# Side-chain swaps in a minibinder against a Bacteroidia protein

The target is a dinitrogenase iron-molybdenum cofactor biosynthesis domain-containing protein from Bacteroidia.

Target sequence: MIIAIAANKNNLKALVDPHFGKCNWFCLYDTETHQNSFIENPASQNQENAGCDAAELLLVENISMAVAGRFGSKVVDVFRKNNIQMVIPEIQQTLSEIINHIK

Starting binder: QELKLEFNPFGFYEIVYKSKNGKTVLISIEKKNKTFVARVQVADDDDDDDDGEPKTFKVEESGLEYFLKLLEKKLKKLD

Backbone model:
């Protein structure tokens, strides 16, 4: 499965971003291959609907789970309709810590 | 009838509650050995700022059912 982790930087030492749609990067982690990659989130600069635009971007990537500190209600609706689980981890966790927990 | 949570293979479970007046509450529950950590977020729209910060509850396994019943009562008060 593909897991999207909201990130403020494009490396595994980054912290999980507290705002799903306003993060600069998404880390895409494949639990089957154990490989990760980063995509830039162009919606981070949108004044409105940033979360929904980010959610639509991630739907194209066929994710099954999204990790961030908070999710907007419109994002919750989109992800529930598409059977995407949402996870709110403990604060100040790094991307590598999230990935190691999942392994 | 007991409330049962089926955690995914990574030890997470999610509950989404929608109140009658349109409020959304996202509950993320993580299993950590014999305890559960629940983070409860009242979700606003995607233009949120700093409000709606999740509240954290740590629950022993033996108290999980009681916690979920209390949570359900609290959520119904949003109606």
């Amino acid at each position: 499965m593909i897991i999207a982790i909201a990130a403020n930087k494009n490396n595994l030492k980054a912290l999980v971003d507290p705002h799903f749609g306003k993060c600069n990067w998404f880390c895409l982690y494949d639990t089957e291959t154990h490989q990760n990659s980063f995509i830039e989130n162009p919606a981070s600069q949108n004044q409105e609907n940033a979360g929904c635009d980010a959610a639509e971007l991630l739907l194209v990537e066929n994710i099954s789970m999204a990790v961030a500190g908070r999710f907007g209600s419109k994002v919750v609706d989109v992800f529930r309709k598409n059977n995407i689980q949402m996870v709110i981890p403990e604060i100040q966790q790094t991307l590598s810590e999230i990935i190691n927990h999942i392994k | 009838q007991e409330l049962k949570l089926e955690f995914n293979p990574f030890g997470f479970y999610e509950i989404v509650y929608k109140s009658k007046n349109g409020k959304t509450v996202l509950i993320s529950i993580e299993k950590k050995n014999k305890t559960f950590v629940a983070r409860v977020q009242v979700a606003d729209d995607d233009d949120d700022d700093d409000d709606g910060e999740p509240k954290t509850f740590k629950v022993e396994e033996s108290g999980l059912e009681y916690f979920l019943k209390l949570l359900e009562k609290k959520l119904k008060k949003l109606d």

All structures and binding outcomes here are computed predictions, not measurements.

## Around the target's Ser73

The first mutant is T24S+A43K. The binder's Thr24 rests against target Ser73 and Val76, and its Ala43 against Ser73. With these swaps, the binder likely ranks below the starting design. Ser24 only grazes the target and Lys43 finds no stable partner, so the pair seems to give up close packing for nothing.

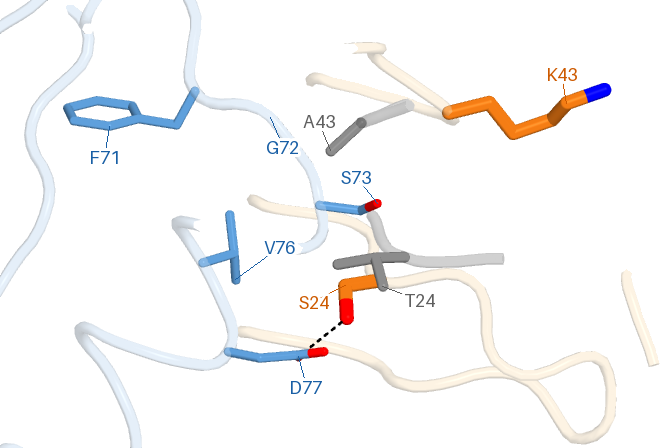
T24S+A43K near target Ser73 and Val76, with old side chains gray, new ones orange and target residues blue. The close-ups each come from a single predicted structure, whose polar contacts are dashed; only those that persist from model to model count as bonds in the text.

A43I+D45N changes the same alanine, along with loop residue Asp45, which brushes target Gly72, Ser73 and Lys74. The target is predicted to find this binder a tighter partner. Ile43 covers target Gly72 and Ser73, while Asn45 forms a backbone-to-backbone hydrogen bond with Ser73. A larger nonpolar side chain and a better anchored loop may both help. This mutant becomes the current lead.

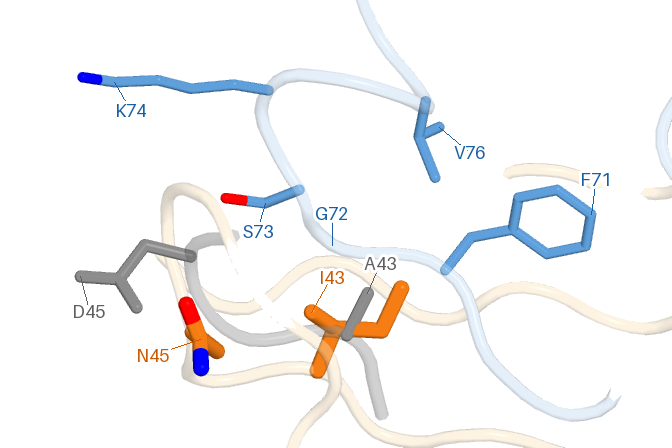
A43I+D45N beside target Gly72, Ser73 and Lys74.

## The first strand and the central sheet

In P9H+D50E, the binder loses Pro9, which has no lasting target contact, and Asp50, which skims target Arg70. Binding is expected to increase relative to the current lead. His9 nestles against target Met1, Met65 and Gln85, and its backbone hydrogen-bonds to Gln85. Nearby, binder Glu6 and Phe7 engage target Arg80, while Glu50 makes no steady contact. Proline lacks a backbone NH, so removing it plausibly helps this strand settle against the target, though neither swap is tested alone. Both carry forward into the current lead.

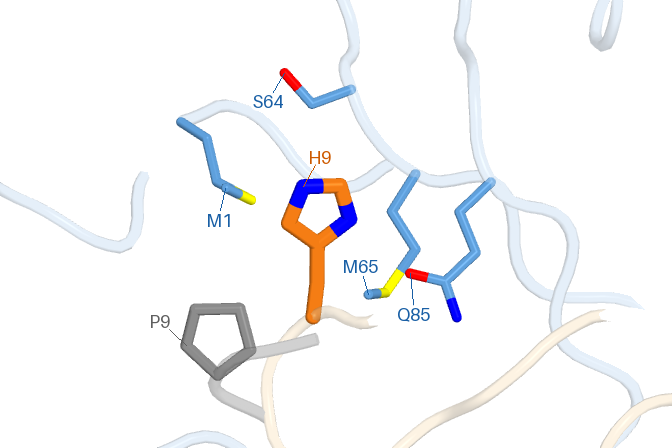
P9H near target Met1, Met65 and Gln85, with the old binder laid onto the new pose.

F7H+K32R alters Phe7, which lies against target Arg80, Asn83 and Gln85, and Lys32, which forms a salt bridge with target Glu90. The mutant likely ranks alongside the current lead and is not adopted. His7 hydrogen-bonds to Arg80 and keeps the backbone bond to Gln85, and Arg32 preserves the salt bridge. Each seems an adequate substitute.

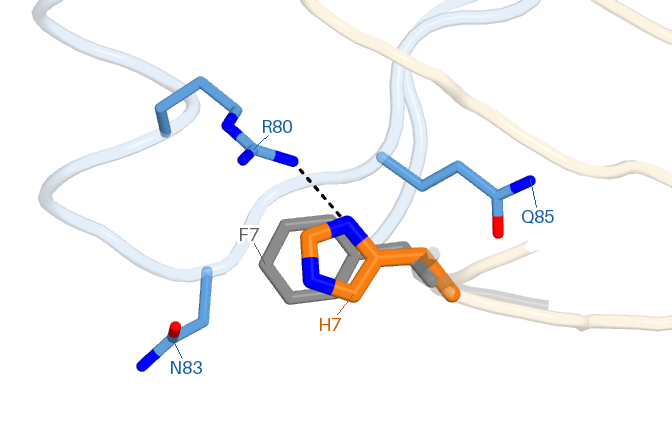
F7H with target Arg80, Asn83 and Gln85.

F12K+S28E puts charges in the sheet. Phe12 contacts target Val87 and His101 and bonds through its backbone to Gln85; Ser28 touches target Val87 and hydrogen-bonds to the Ile88 backbone. The target should find this a far looser partner. Glu28 retains serine's contacts, but Lys12 loses His101 and Gln85. Burying charges beside nonpolar Val87 and Ile88 is probably costly.

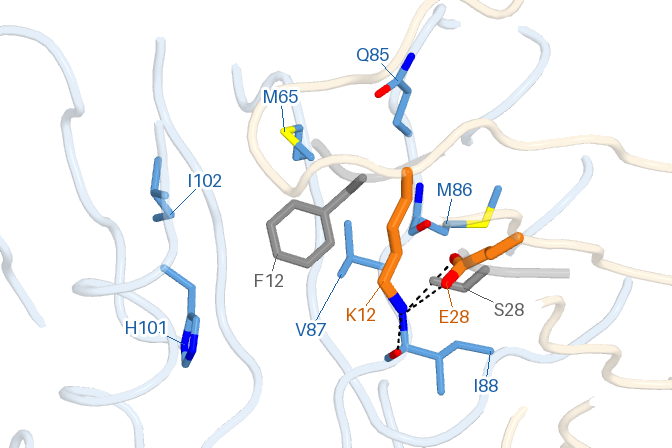
F12K+S28E by target Val87, Ile88 and His101.

E30H+D51N removes two acids: Glu30, which hydrogen-bonds to target His101 but sits near the like charge of Glu90, and Asp51, which grazes target Arg70. Predicted binding stays level, and the current lead stands. His30 leans on Glu90 and leaves His101, while Asn51 remains peripheral. Relief from repulsion may offset the lost bond.

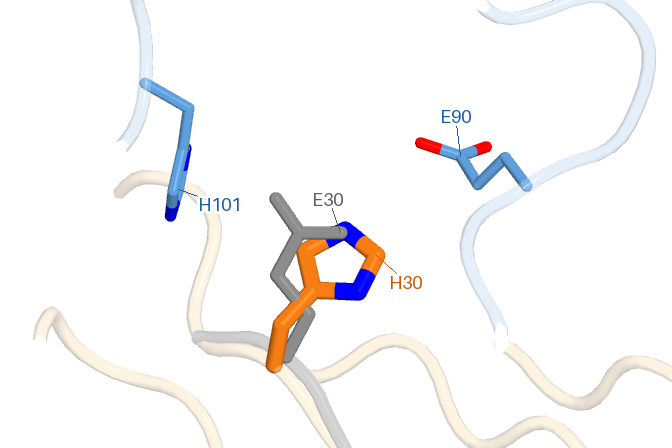
E30H between target Glu90 and His101.

Next is V16I+R39K. Val16 meets target Val76 and Arg80, and Arg39 runs along target Ile88, Pro89 and Glu90, hydrogen-bonding to the Pro89 backbone. The binder likely ranks about even with the current lead, which is kept. Ile16 has the same neighbors as valine. Lys39 loses Pro89 but still reaches Ile88 and Glu90, which apparently suffices here.

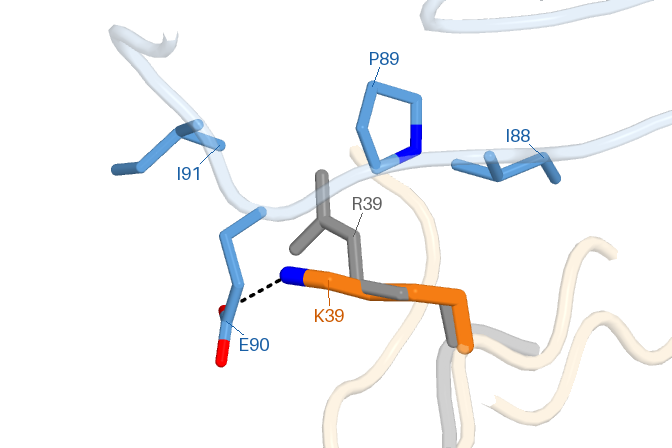
R39K alongside target Ile88, Pro89 and Glu90.

L26I+S28F replaces Leu26, seated among target Phe71, Met86 and Ile88, and Ser28, bonded to the Ile88 backbone. The target is predicted to find this a much weaker partner. Ile26 trades Met86 for Val76, and Phe28 cannot supply serine's hydrogen bond. Even on a nonpolar patch, shape and backbone bonding seem to matter more than added hydrophobic bulk.

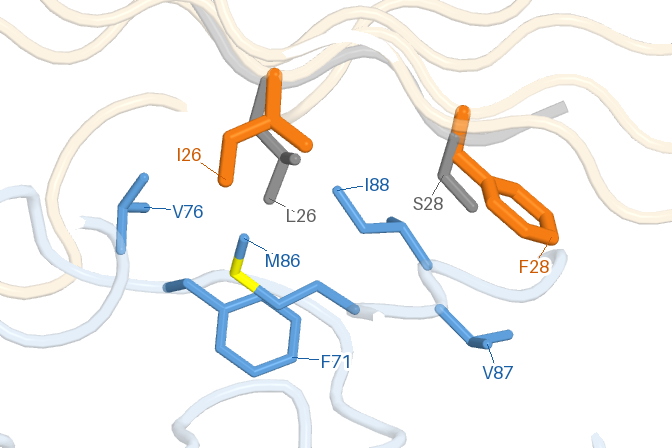
L26I+S28F against target Phe71, Val76, Met86 and Ile88.

## The acidic loop and the target's Arg80

E6Y+D48P replaces Glu6, the salt-bridge partner of target Arg80, and Asp48, which contacts target His19, Phe20, Arg70 and Phe71 and bonds to the backbone of Phe20 and Gly21. Binding is expected to decrease. Tyr6 only brushes target Asn83, and Pro48 stays near His19 and Arg70 without the bonds to Phe20 and Gly21. Either loss of polar contact could be responsible.

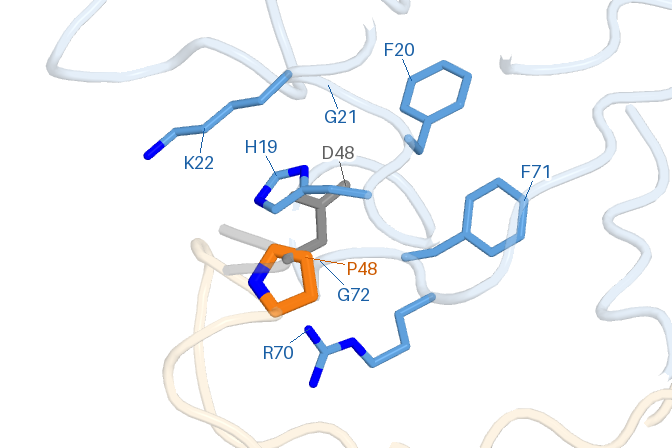
D48P near target His19, Phe20, Gly21 and Arg70.

Y13F+D48N gives that same aspartate an amide and removes the hydroxyl of Tyr13, which hardly reaches target Gln85. The mutant likely ranks far below the current lead. Phe13 stays marginal, Asn48 has no stable contact, and binder Glu6 and Phe7 let go of target Arg80. Small chemical changes appear to disturb distant parts of the interface, though the cause is unclear.

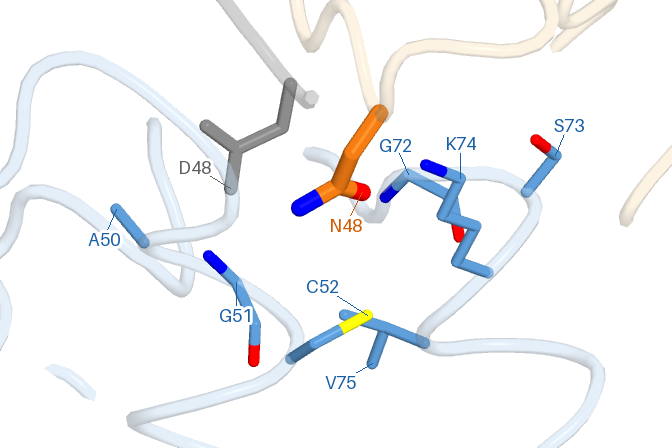
D48N with target Gly72, Ser73 and Lys74, the old binder laid onto the new pose.

In E14L+P54Q, the outgoing Glu14 pairs with target Arg80 and hydrogen-bonds to the Met86 backbone, while Pro54 rests on target Arg70. The modelled result is a far looser partner. Leu14 touches Met86 but can make neither polar interaction. Gln54 adds a bond to the target's Gly69 backbone, which seems too little to compensate.

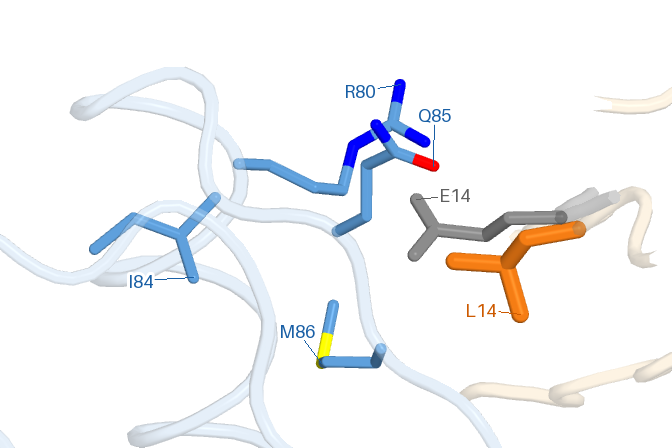
E14L near target Arg80 and Met86.

## The sheet facing the target's Val87, Ile88 and His101

L26M+E30K changes the leucine against target Phe71, Met86 and Ile88 and the glutamate bonded to target His101. Binding is expected to fall sharply. Met26 no longer reaches Phe71, and Lys30 touches His101 without a hydrogen bond or any new salt bridge to Glu90. Poorer filling of the nonpolar patch may contribute.

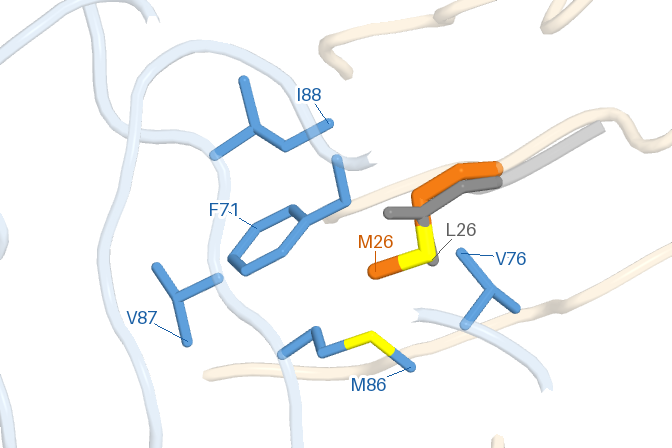
L26M among target Phe71, Met86 and Ile88.

F12N+Q41E swaps the ring against target Val87 and His101, plus Gln41, which touches target Arg70 and bonds to the Phe71 backbone. The binder likely ranks far beneath the current lead. Glu41 keeps those contacts and adds a salt bridge to Arg70, but Asn12 retains only Val87. The new charge pair probably cannot repay the loss of the ring.

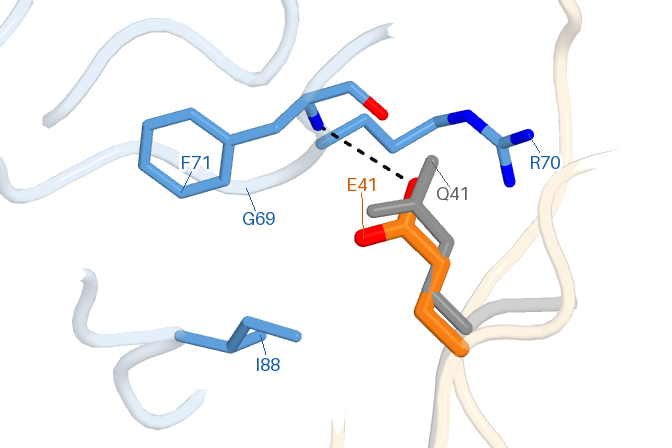
Q41E beside target Arg70 and Phe71.

F12Y+L26F enlarges both Phe12, by target Val87 and His101, and Leu26, by target Phe71, Met86 and Ile88. The target is predicted to hold this mutant less tightly. Both residues keep their partners, and Tyr12 gains Met65 and a hydrogen bond to His101. However, binder Glu6 and Phe7 lose target Arg80, so the extra bulk may alter how the sheet sits.

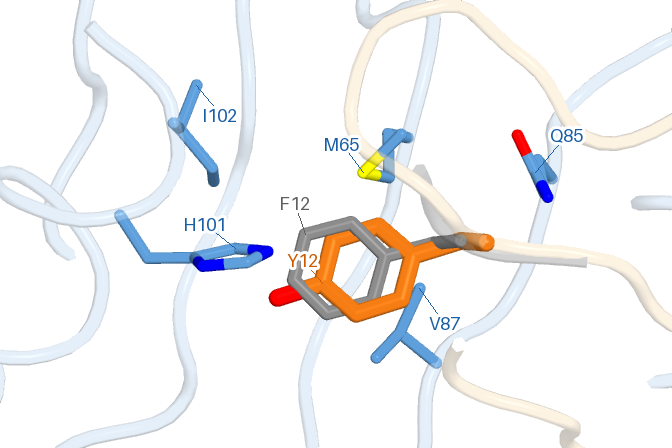
F12Y with target Met65, Val87 and His101.

Y13F+E30Q revisits Tyr13, at the fringe of target Gln85, and Glu30, between target His101 and Glu90. Predicted binding decreases. Phe13 remains marginal, and Gln30 keeps the His101 bond without the charge repulsion, so local contacts do not explain the result. Binder Glu6 and Phe7 again disengage from target Arg80.

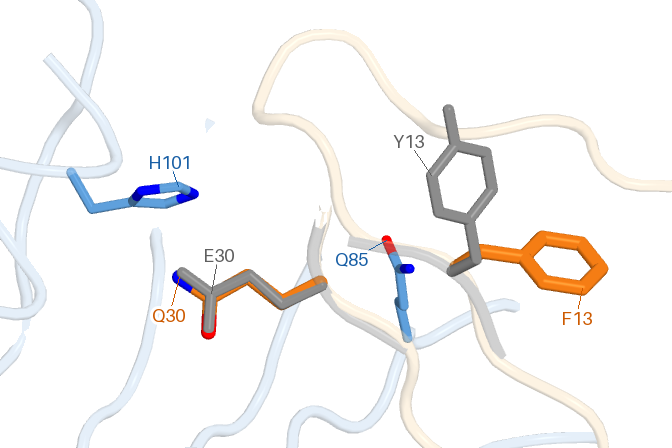
Y13F+E30Q near target Gln85 and His101.

F12S+K32N shortens Phe12, against target Val87 and His101, and Lys32, paired with target Glu90. The mutant likely ranks below the current lead. Ser12 scarcely reaches Val87, Asn32 has no steady partner, and the binder shifts on the target. Removing both a ring and a salt bridge plausibly leaves it less well anchored.

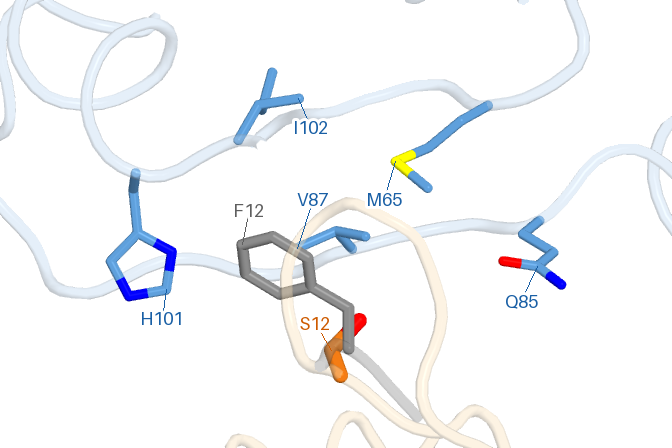
F12S near target Val87 and His101.

## The binder's loops and Arg39

F10W+D48R replaces Phe10, against target Met1, Thr31 and Ile102, and Asp48, by target His19 and Phe20. The target should find this a looser partner. Trp10 extends to target Ile3 and Met65 and bonds to the Ile102 backbone, but Arg48 makes no lasting contact, and binder Glu6 and Phe7 leave target Arg80. Those losses may outweigh the larger ring's gains.

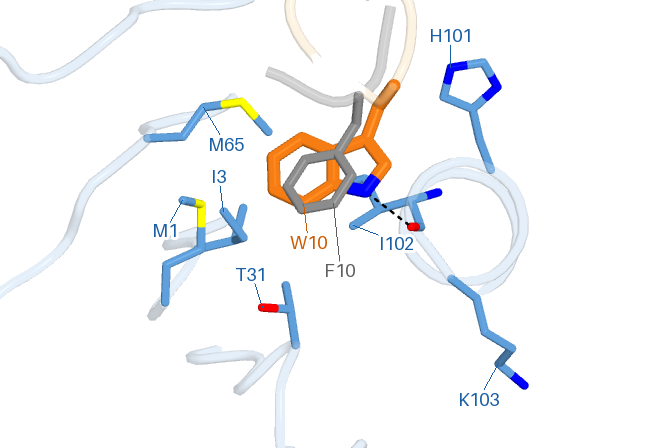
F10W among target Met1, Ile3, Thr31, Met65 and Ile102.

R39K+G52D changes the arginine along target Ile88, Pro89 and Glu90, and Gly52, whose backbone bonds to target Arg70. Binding is expected to drop steeply. Lys39 again loses Pro89, while Asp52 keeps the backbone bond. Since R39K is tolerated alongside V16I, suspicion falls on G52D, perhaps because the loop needs glycine's flexibility.

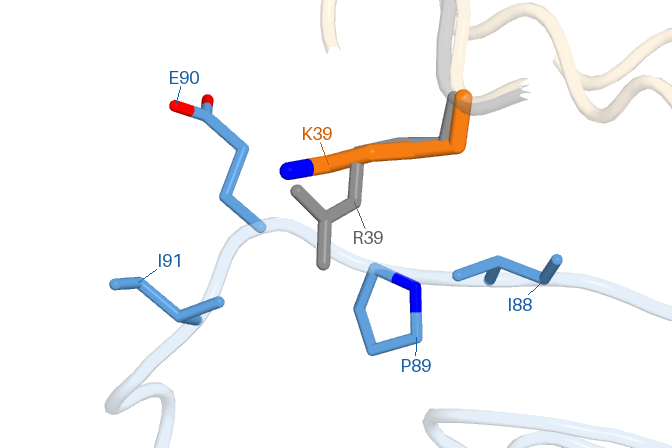
R39K with target Ile88, Pro89 and Glu90.

D48H+D49L replaces Asp48, by target His19 and Phe20, and Asp49, which skims target His19 and Lys22. The binder likely ranks alongside the current lead, which stays in place. His48 has no stable contact, but the Leu49 backbone bonds to target Arg70. The loop can apparently find another arrangement, so Asp48 is not indispensable.

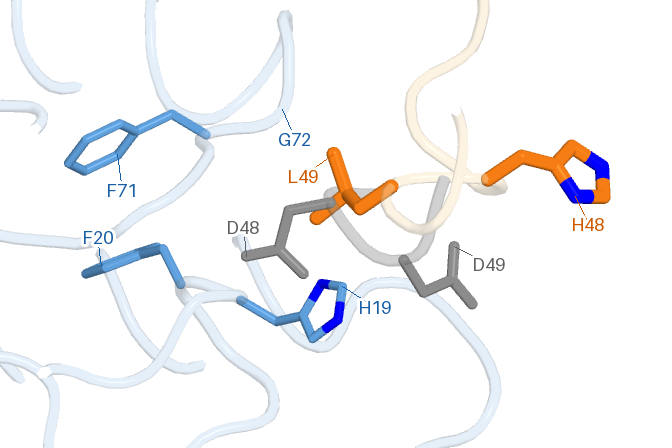
D48H+D49L near target His19, Phe20 and Phe71, with the old binder laid onto the new pose.

## What this target wants

The best design overall carries P9H+A43I+D45N+D50E. It has a confidently modelled interface and is predicted to bind better than the starting design.

Final binder: QELKLEFNHFGFYEIVYKSKNGKTVLISIEKKNKTFVARVQVIDNDDDDEDGEPKTFKVEESGLEYFLKLLEKKLKKLD

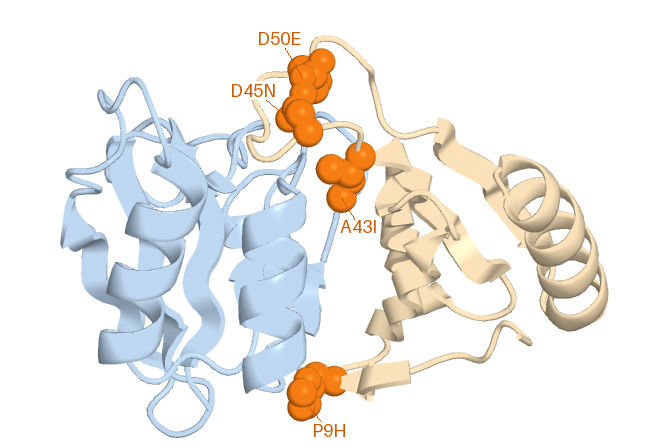
The final complex, with the target pale blue, the binder pale orange and side chains that differ from the start as orange spheres.

The predictions favor a closely fitted nonpolar center: binder Phe12 against target Val87 and His101, and Leu26 against target Phe71, Met86 and Ile88. Every mutant altering either fares worse, though always with a second swap present. They also favor histidine over proline at binder position 9, and Ile43 with Asn45 around target Ser73.

Around that center, the favored design uses acids at positions 6 and 14 for target Arg80, a small hydrogen-bond donor at 28 for the Ile88 backbone, and a base at 32 for Glu90. Positions 7, 16 and 30 show some tolerance.

The predictions argue against charges at 12 and 28, extra bulk at 26 and 28, and probably replacing Gly52. The acidic loop responds unevenly to swaps. A new local contact is no guarantee of progress, since several mutants gain one and still rank lower, often while the binder's first strand loses touch with target Arg80.